# A nanobody against a CARD domain-containing protein from Pseudocrenilabrinae

A loop phenylalanine, flanked by charged residues and lying beside a largely polar helical surface, marks the binding site on this CARD domain-containing protein from Pseudocrenilabrinae. All structures and outcomes here were computed, and none was tested experimentally.

Target: FAGASVAKNHFVDERRSKLIQRVSNITPILDDLLQKDFIDEEVYADIRAHKTSQEKMRNLLSHIVKDGDTSKEAFYQVLRKHQKMLIENLIQNSTK

Starting nanobody: QVQLVESGGGLVQAGGSLRLSCAASGNISDKYLVGWYRQTPGSQRELVATIWTDGENYAGNTNYVDSVKGRFTISGDNAKNTVYLQMSSLKPEDTAVYYCNLIPYDARTRKWQLYWGQGTQVTVSS

Co-folded model of the target and the binder:
């Protein structure tokens, strides 16, 4: 578990490629992150300007990972809300 | 500096109820995200429930994993700097150490901070 001092093994890091490939509707996630002020309007607009869900997720993850464990944990909780079935599947199919 | 203390765990028979508390040592802001997690030996921590608020919208900003939906309720009390997990209809598979985390907004630094509690044991006997 990505607890106190181990940032590099967070679920978000370990599942990066699966999140990019399998999250097809990112807009509710972006709206929620904006409402919570985890991303600002400039970041929100930049991400939405990309053409594909894959590019949108790739760019969102770039912002999330850069800000460290706080941002990753907030994002994980938002993911569990909006992508319940996908995230449950990724958890049950093991971290390695 | 914020410290979290979980309390309210203990031993309870199946079908029973417990209320867990996650109390912050300082004032928490009106903007925060809280998660309750649980962990059994040999497993990864599992998210159970989340609550977010900007001071106004507690009920609309909760989420639960399917295994606890309808049985567990997360809520907050800003006057007491405390978030609760009310657990009802407890089952032996709910046995775990329960942890909270807190991600408050600090207006002075304009940053979010992550804090973890140390956990409280819940044991549900059959």
């Amino acid at each position: 578990f990505a607890g106190a001092s181990v940032a590099k093994n967070h679920f978000v890091d370990e599942r990066r490629s699966k999140l990019i490939q399998r999250v097809s509707n990112i807009t509710p996630i972006l709206d929620d992150l904006l409402q919570k002020d985890f991303i600002d309007e400039e970041v929100y607009a930049d991400i939405r300007a990309h053409k594909t869900s894959q590019e949108k997720m790739r760019n969102l993850l770039s912002h999330i990972v850069k800000d460290g464990d706080t941002s990753k944990e907030a994002f994980y909780q938002v993911l569990r809300k909006h992508q319940k079935m996908l995230i449950e599947n990724l958890i049950q199919n093991s971290t390695k | 500096q914020v410290q979290l203390v979980e309390s309210g765990g203990g031993l309870v028979q199946a079908g029973g109820s417990l209320r867990l508390s996650c109390a912050a040592s300082g004032n928490i802001s009106d903007k925060y995200l809280v998660g309750w997690y649980r962990q059994t030996p040999g497993s990864q921590r599992e998210l159970v429930a989340t609550i977010w608020t900007d001071g106004e919208n507690y009920a609309g900003n909760t989420n639960y994993v399917d295994s606890v939906k309808g049985r567990f309720t997360i809520s907050g009390d800003n006057a007491k700097n405390t978030v609760y997990l009310q657990m009802s209809s407890l089952k032996p598979e709910d046995t775990a150490v329960y942890y909270c985390n807190l991600i408050p907004y600090d207006a002075r630094t304009r940053k979010w901070q992550l804090y973890w509690g140390q956990g409280t044991q819940v044991t549900v006997s059959s």

Residues are numbered sequentially along each chain, without an antibody scheme. In the starting model, the nanobody's CDR1 and CDR3 reached the target loop at Asp37 and Phe38, while CDR3 and the framework met the helix bearing Glu73 and Gln77. Each round mutated the template, the best nanobody so far, which was kept unless the variant beat it.

## Round 1: V34Q + W112R

V34Q + W112R left predicted binding about the same. CDR3 Arg112 reproduced the tryptophan's packing on target Asp37 and Phe38 and its hydrogen bond to the Asp37 backbone, plausibly because arginine also offers a flat, hydrogen-donating group. CDR1 position 34 still only grazed target Gln77. The template was kept.

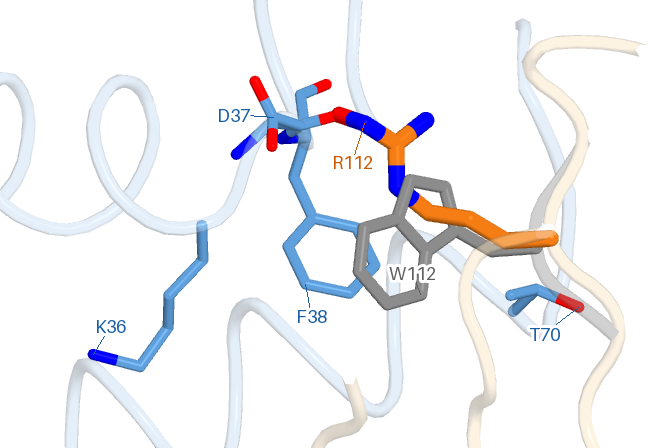
W112R near target Asp37 and Phe38, with the old side chain gray, the new one orange and target residues blue. Dashes in these pictures mark polar contacts in a single prediction; the description keeps to bonds found in a majority of the models.

## Round 2: G35D + T50N

G35D + T50N severely underperformed in silico. CDR1 Gly35 had skimmed target Gln77, and CDR2 Thr50 had packed against it. The variant had no reliable pose, so crowding or burial of the new charge is only a possible explanation.

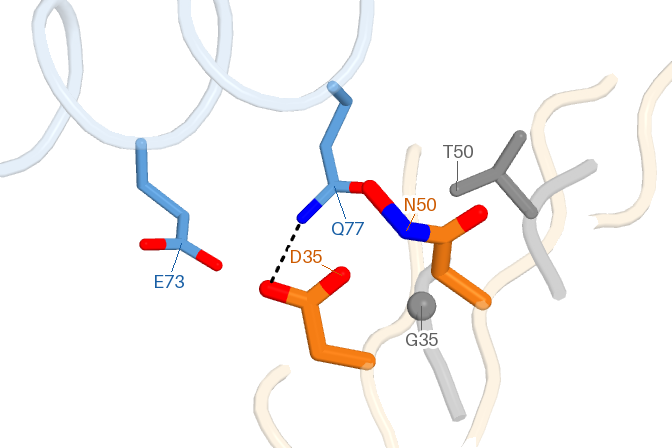
G35D + T50N near target Glu73 and Gln77.

## Round 3: N101L + Q113T

N101L + Q113T was predicted to weaken binding. CDR3 Asn101 had hydrogen-bonded to target Glu73 and Gln77, whereas leucine, lacking polar side-chain atoms, merely packed on Glu73. Position 113 stayed peripheral. Binder Thr50 and Trp52 gained contacts, but Lys31 lost its salt bridge to target Asp37.

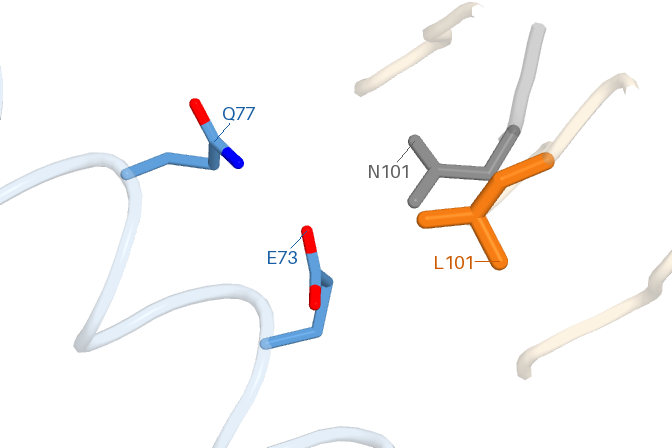
N101L beside target Glu73 and Gln77.

## Round 4: L33I + N101I

By the model, L33I + N101I was far less likely to bind, and no dependable pose emerged. CDR1 Leu33 had rested on target Phe38, Ala74 and Gln77. Isoleucine branches nearer the backbone and may have fitted differently there, while at 101 it again removed a hydrogen-bonding amide.

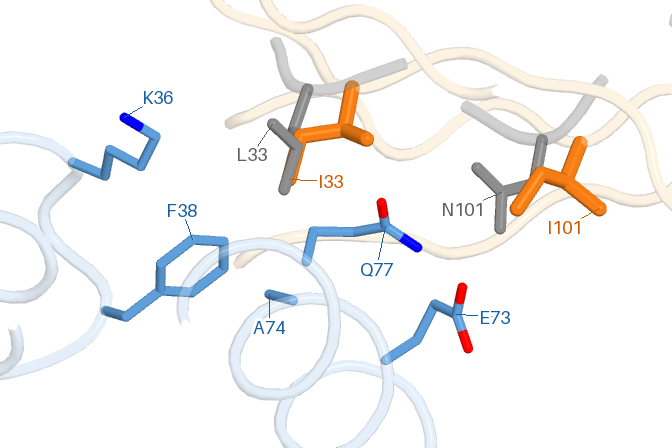
L33I + N101I near target Phe38, Glu73, Ala74 and Gln77.

## Round 5: I103H + W112E

I103H + W112E underperformed in silico, and the nanobody docked differently. CDR3 position 103 left target Phe38, Glu73 and Ala74 for Asp69 and Thr70. Glu112 left the target's Asp37 loop and hydrogen-bonded to Thr70, but lay close to the like charge of Asp69. An acid probably suited neither acidic neighbourhood.

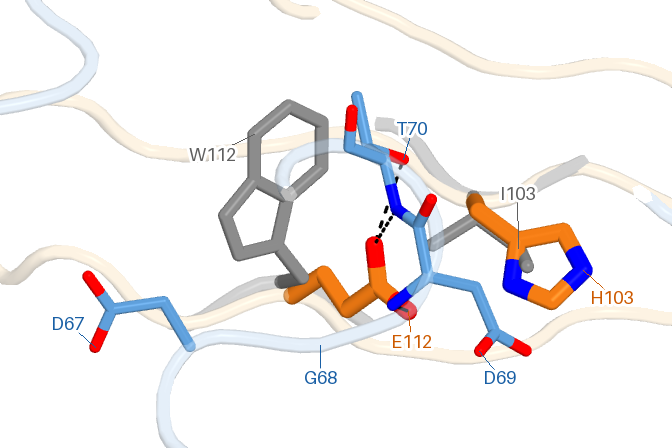
I103H + W112E near target Asp69 and Thr70, with the old binder laid onto the new pose.

## Round 6: I103L + L114F

Predicted binding fell sharply with I103L + L114F, and the model could not settle on a pose. Ile103 had packed around target Phe38 and Ala74, and CDR3 Leu114 against target Asp69, Thr70 and Glu73. Both replacements were hydrophobic, suggesting that shape mattered at one or both positions.

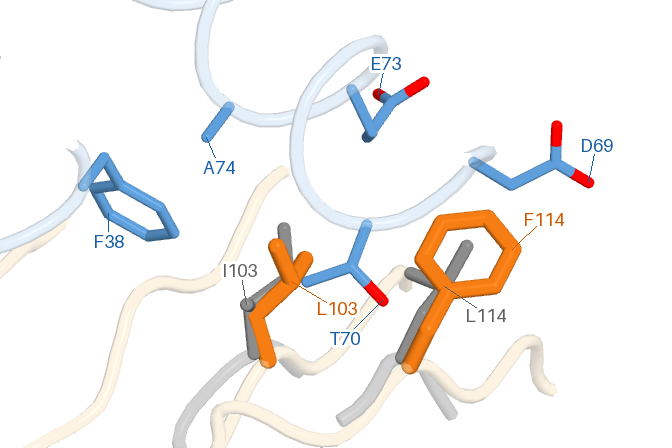
I103L + L114F near target Phe38, Asp69, Thr70 and Glu73.

## Round 7: K31S + L114Y

K31S + L114Y was much less likely to bind, by the model. Serine could not maintain the salt bridge from CDR1 Lys31 to target Asp37, and tyrosine put a large ring where leucine had met Thr70. With no trustworthy pose, the cause remained open.

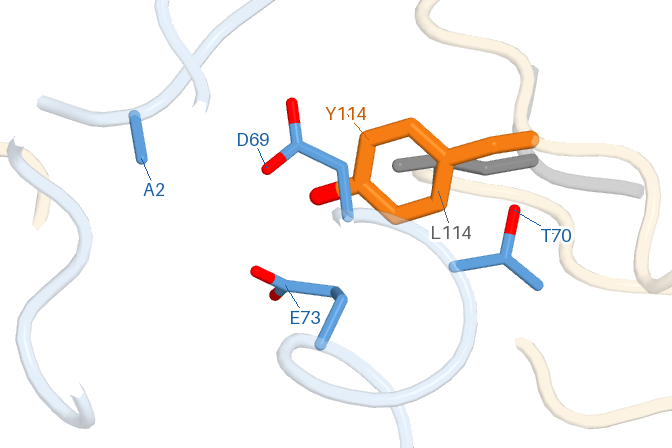
L114Y near target Asp69, Thr70 and Glu73, with the variant laid onto the template's pose.

## Round 8: N101S + L114V

N101S + L114V was predicted to weaken binding greatly. Ser101 kept the hydrogen bond to target Gln77 but lost that to Glu73. Val114 packed on Thr70 and made a backbone hydrogen bond with it, but no longer packed on Asp69 or Glu73. Binder Ile103 also left target Phe38. The shorter side chains apparently covered the helix less well.

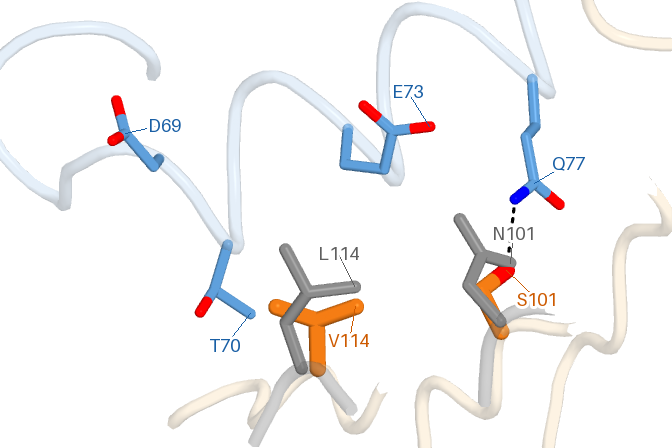
N101S + L114V near target Thr70, Glu73 and Gln77.

## Round 9: G35D + L114V

G35D + L114V fell far behind the template in silico, without a credible pose. It added a charge near target Gln77 and trimmed the side chain facing Thr70. Both mutations had appeared in earlier losing pairs, so neither could be singled out.

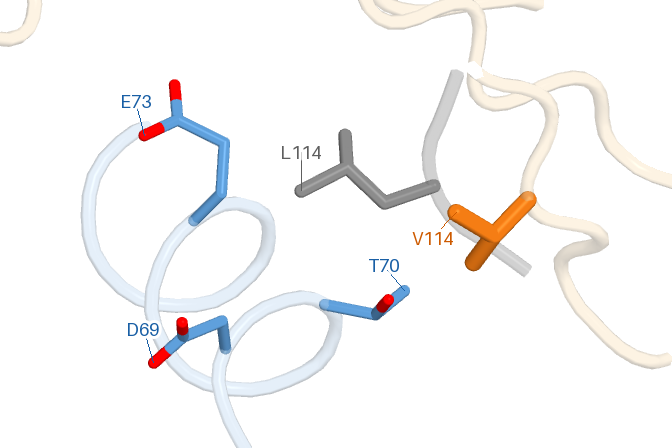
L114V beside target Asp69, Thr70 and Glu73.

## Round 10: G35V + I103P

With G35V + I103P, binding became far less likely by the model, and placement was uncertain. Valine, like aspartate, may have needed room that glycine left free near target Gln77. Proline may have distorted CDR3 where isoleucine had met target Phe38 and Ala74.

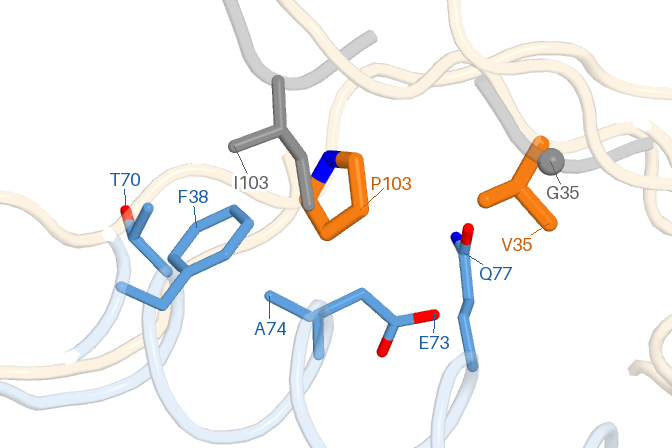
G35V + I103P near target Phe38, Ala74 and Gln77, with the variant laid onto the template's pose.

## Round 11: L33D + T53I

L33D + T53I was predicted to weaken binding. Asp33 formed a salt bridge with target Lys36 in place of leucine's packing on Phe38, Ala74 and Gln77, and binder Asn101 lost its bond to Glu73. A charge may have been unwelcome beside the nonpolar patch. CDR2 position 53 had no stable target contact either way.

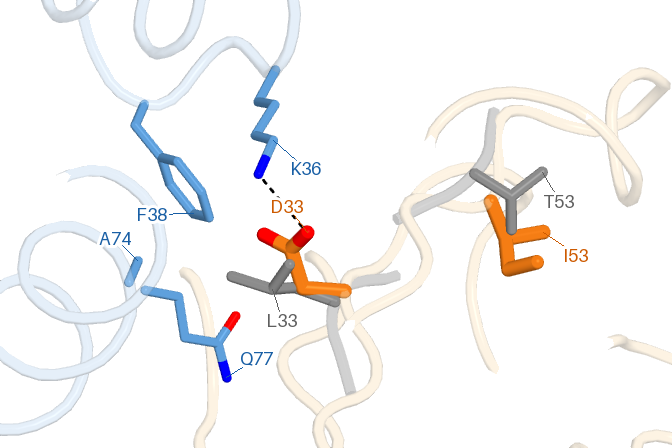
L33D + T53I near target Lys36, Phe38, Ala74 and Gln77.

## Round 12: L33S + E56G

L33S + E56G outperformed the template in silico and replaced it. Small, neutral Ser33 exchanged leucine's packing for a hydrogen bond to target Gln77, while binder Asn101 lost its bond to Glu73. CDR2 position 56 made no lasting target contact before or after. These contacts did not explain the gain; Gly56 may have acted through loop shape or charge removal.

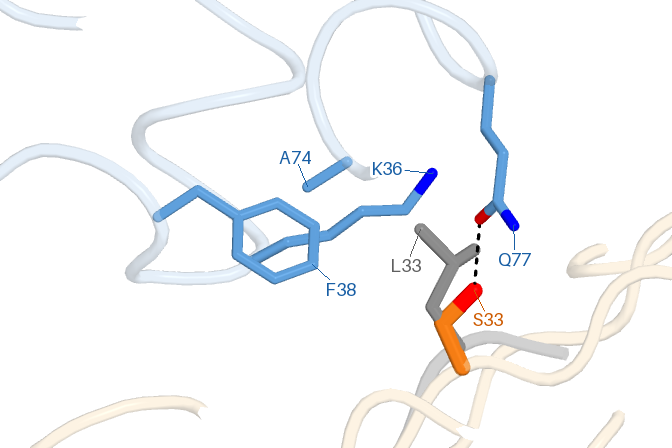
L33S near target Phe38, Ala74 and Gln77.

## Round 13: I103H + W112M

I103H + W112M badly underperformed the new template in silico and yielded no reliable pose. Histidine put a polar ring where isoleucine had packed on target Glu73 and Ala74. Methionine lacked tryptophan's flat face against Phe38 and its hydrogen bond to the Asp37 backbone.

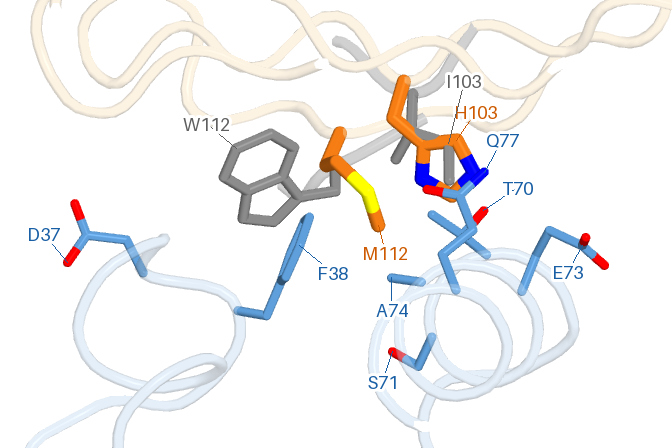
I103H + W112M near target Asp37, Phe38 and Ala74, with the variant laid onto the template's pose.

## Round 14: N101Y + L114Y

N101Y + L114Y was predicted to weaken binding drastically, with docking unresolved. Asn101 had bonded to target Gln77, and Leu114 had packed on Asp69, Thr70 and Glu73. Two bulky rings probably fitted poorly against this stretch of helix.

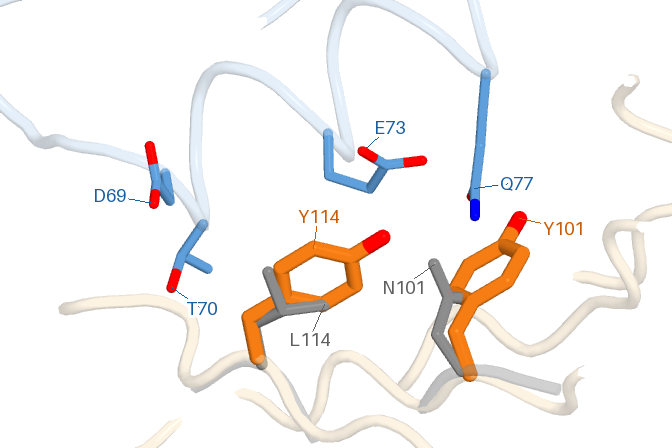
N101Y + L114Y near target Thr70, Glu73 and Gln77, with the variant laid onto the template's pose.

## Round 15: W52Q + W112S

The model rated W52Q + W112S far less likely to bind and could not place it securely. CDR2 Trp52 had packed on target Lys36, and Trp112 on Asp37 and Phe38. Removing both rings presumably left that loop poorly covered.

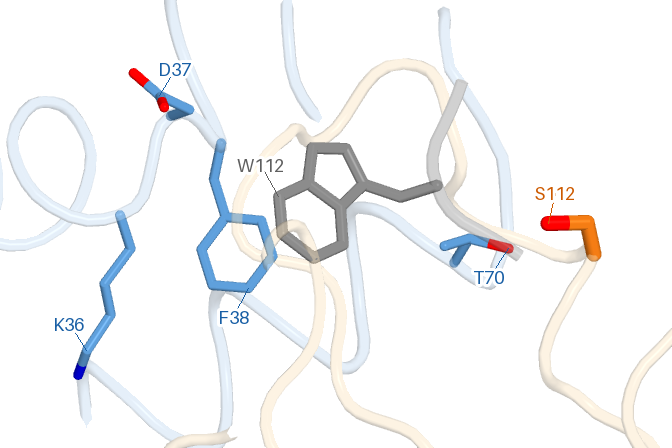
W112S near target Asp37 and Phe38, with the variant laid onto the template's pose.

## Round 16: V34S + L114Q

V34S + L114Q caused a large drop in predicted binding, leaving no convincing pose. Val34 had hardly reached target Gln77, whereas Leu114 had packed on Asp69, Thr70 and Glu73. Every replacement of Leu114 had accompanied a large loss, implicating its shape, although none was tested alone.

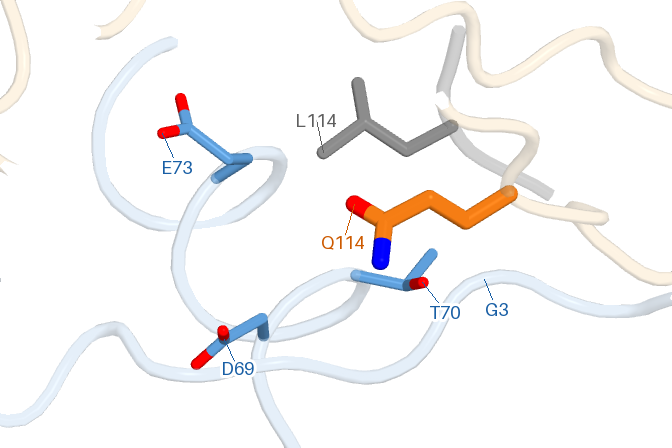
L114Q beside target Asp69, Thr70 and Glu73.

## Round 17: S33L + W112F

S33L + W112F was predicted to strengthen binding and became the template. Leu33 regained its packing on target Phe38, Ala74 and Gln77. Phe112 packed on Asp37 and Phe38 without tryptophan's hydrogen bond, suggesting that a flat face mattered more. Binder Asn101 recovered its bond to Glu73 and Leu114 gained a backbone hydrogen bond with Thr70, though framework Tyr37 lost packing on Glu73. Neither mutation could be credited alone.

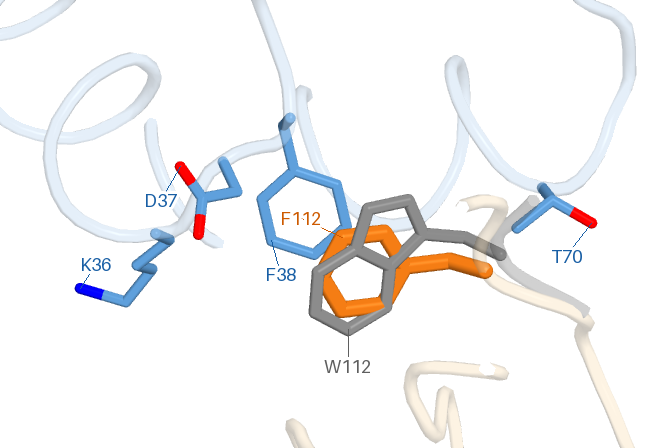
W112F beside target Asp37 and Phe38.

## Final design

The round 17 design was the best overall. With Leu33 restored, it differed from the start only by E56G + W112F, yet far outperformed it in silico, with a confidently modelled interface.

Final nanobody: QVQLVESGGGLVQAGGSLRLSCAASGNISDKYLVGWYRQTPGSQRELVATIWTDGGNYAGNTNYVDSVKGRFTISGDNAKNTVYLQMSSLKPEDTAVYYCNLIPYDARTRKFQLYWGQGTQVTVSS

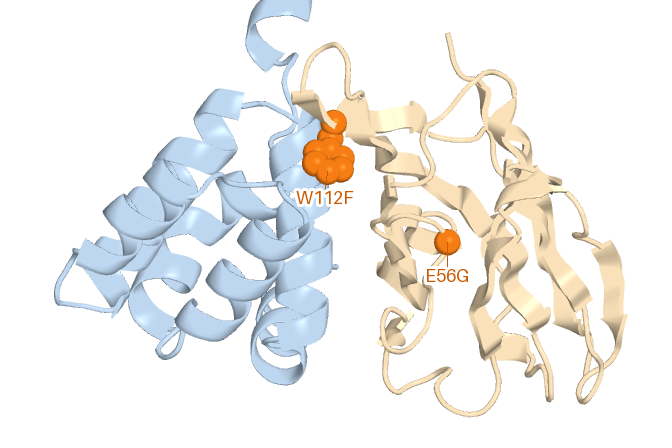
The final complex, with the target pale blue, the binder pale orange and side chains differing from the start as orange spheres.

## What the target wants

The predictions favored nonpolar packing around target Phe38 and Ala74, supplied by binder Leu33, Ile103 and a flat side chain at 112, with phenylalanine in the best design. Serine was also tolerated at 33. Target Glu73 and Gln77 were best served by hydrogen-bonding partners, binder Tyr37 and Asn101, and Thr70 by Leu114. At the edges, binder Lys31 paired with target Asp37, Trp52 covered Lys36 and Phe38, and framework residues met Arg80, Lys81 and Lys84.

Because mutations came in pairs, the warnings are inferences. The predictions disfavored acids at binder positions 33 and 112, side chains at Gly35, removing both rings at 52 and 112, and every replacement tried for Asn101, Ile103 or Leu114, even conservative ones.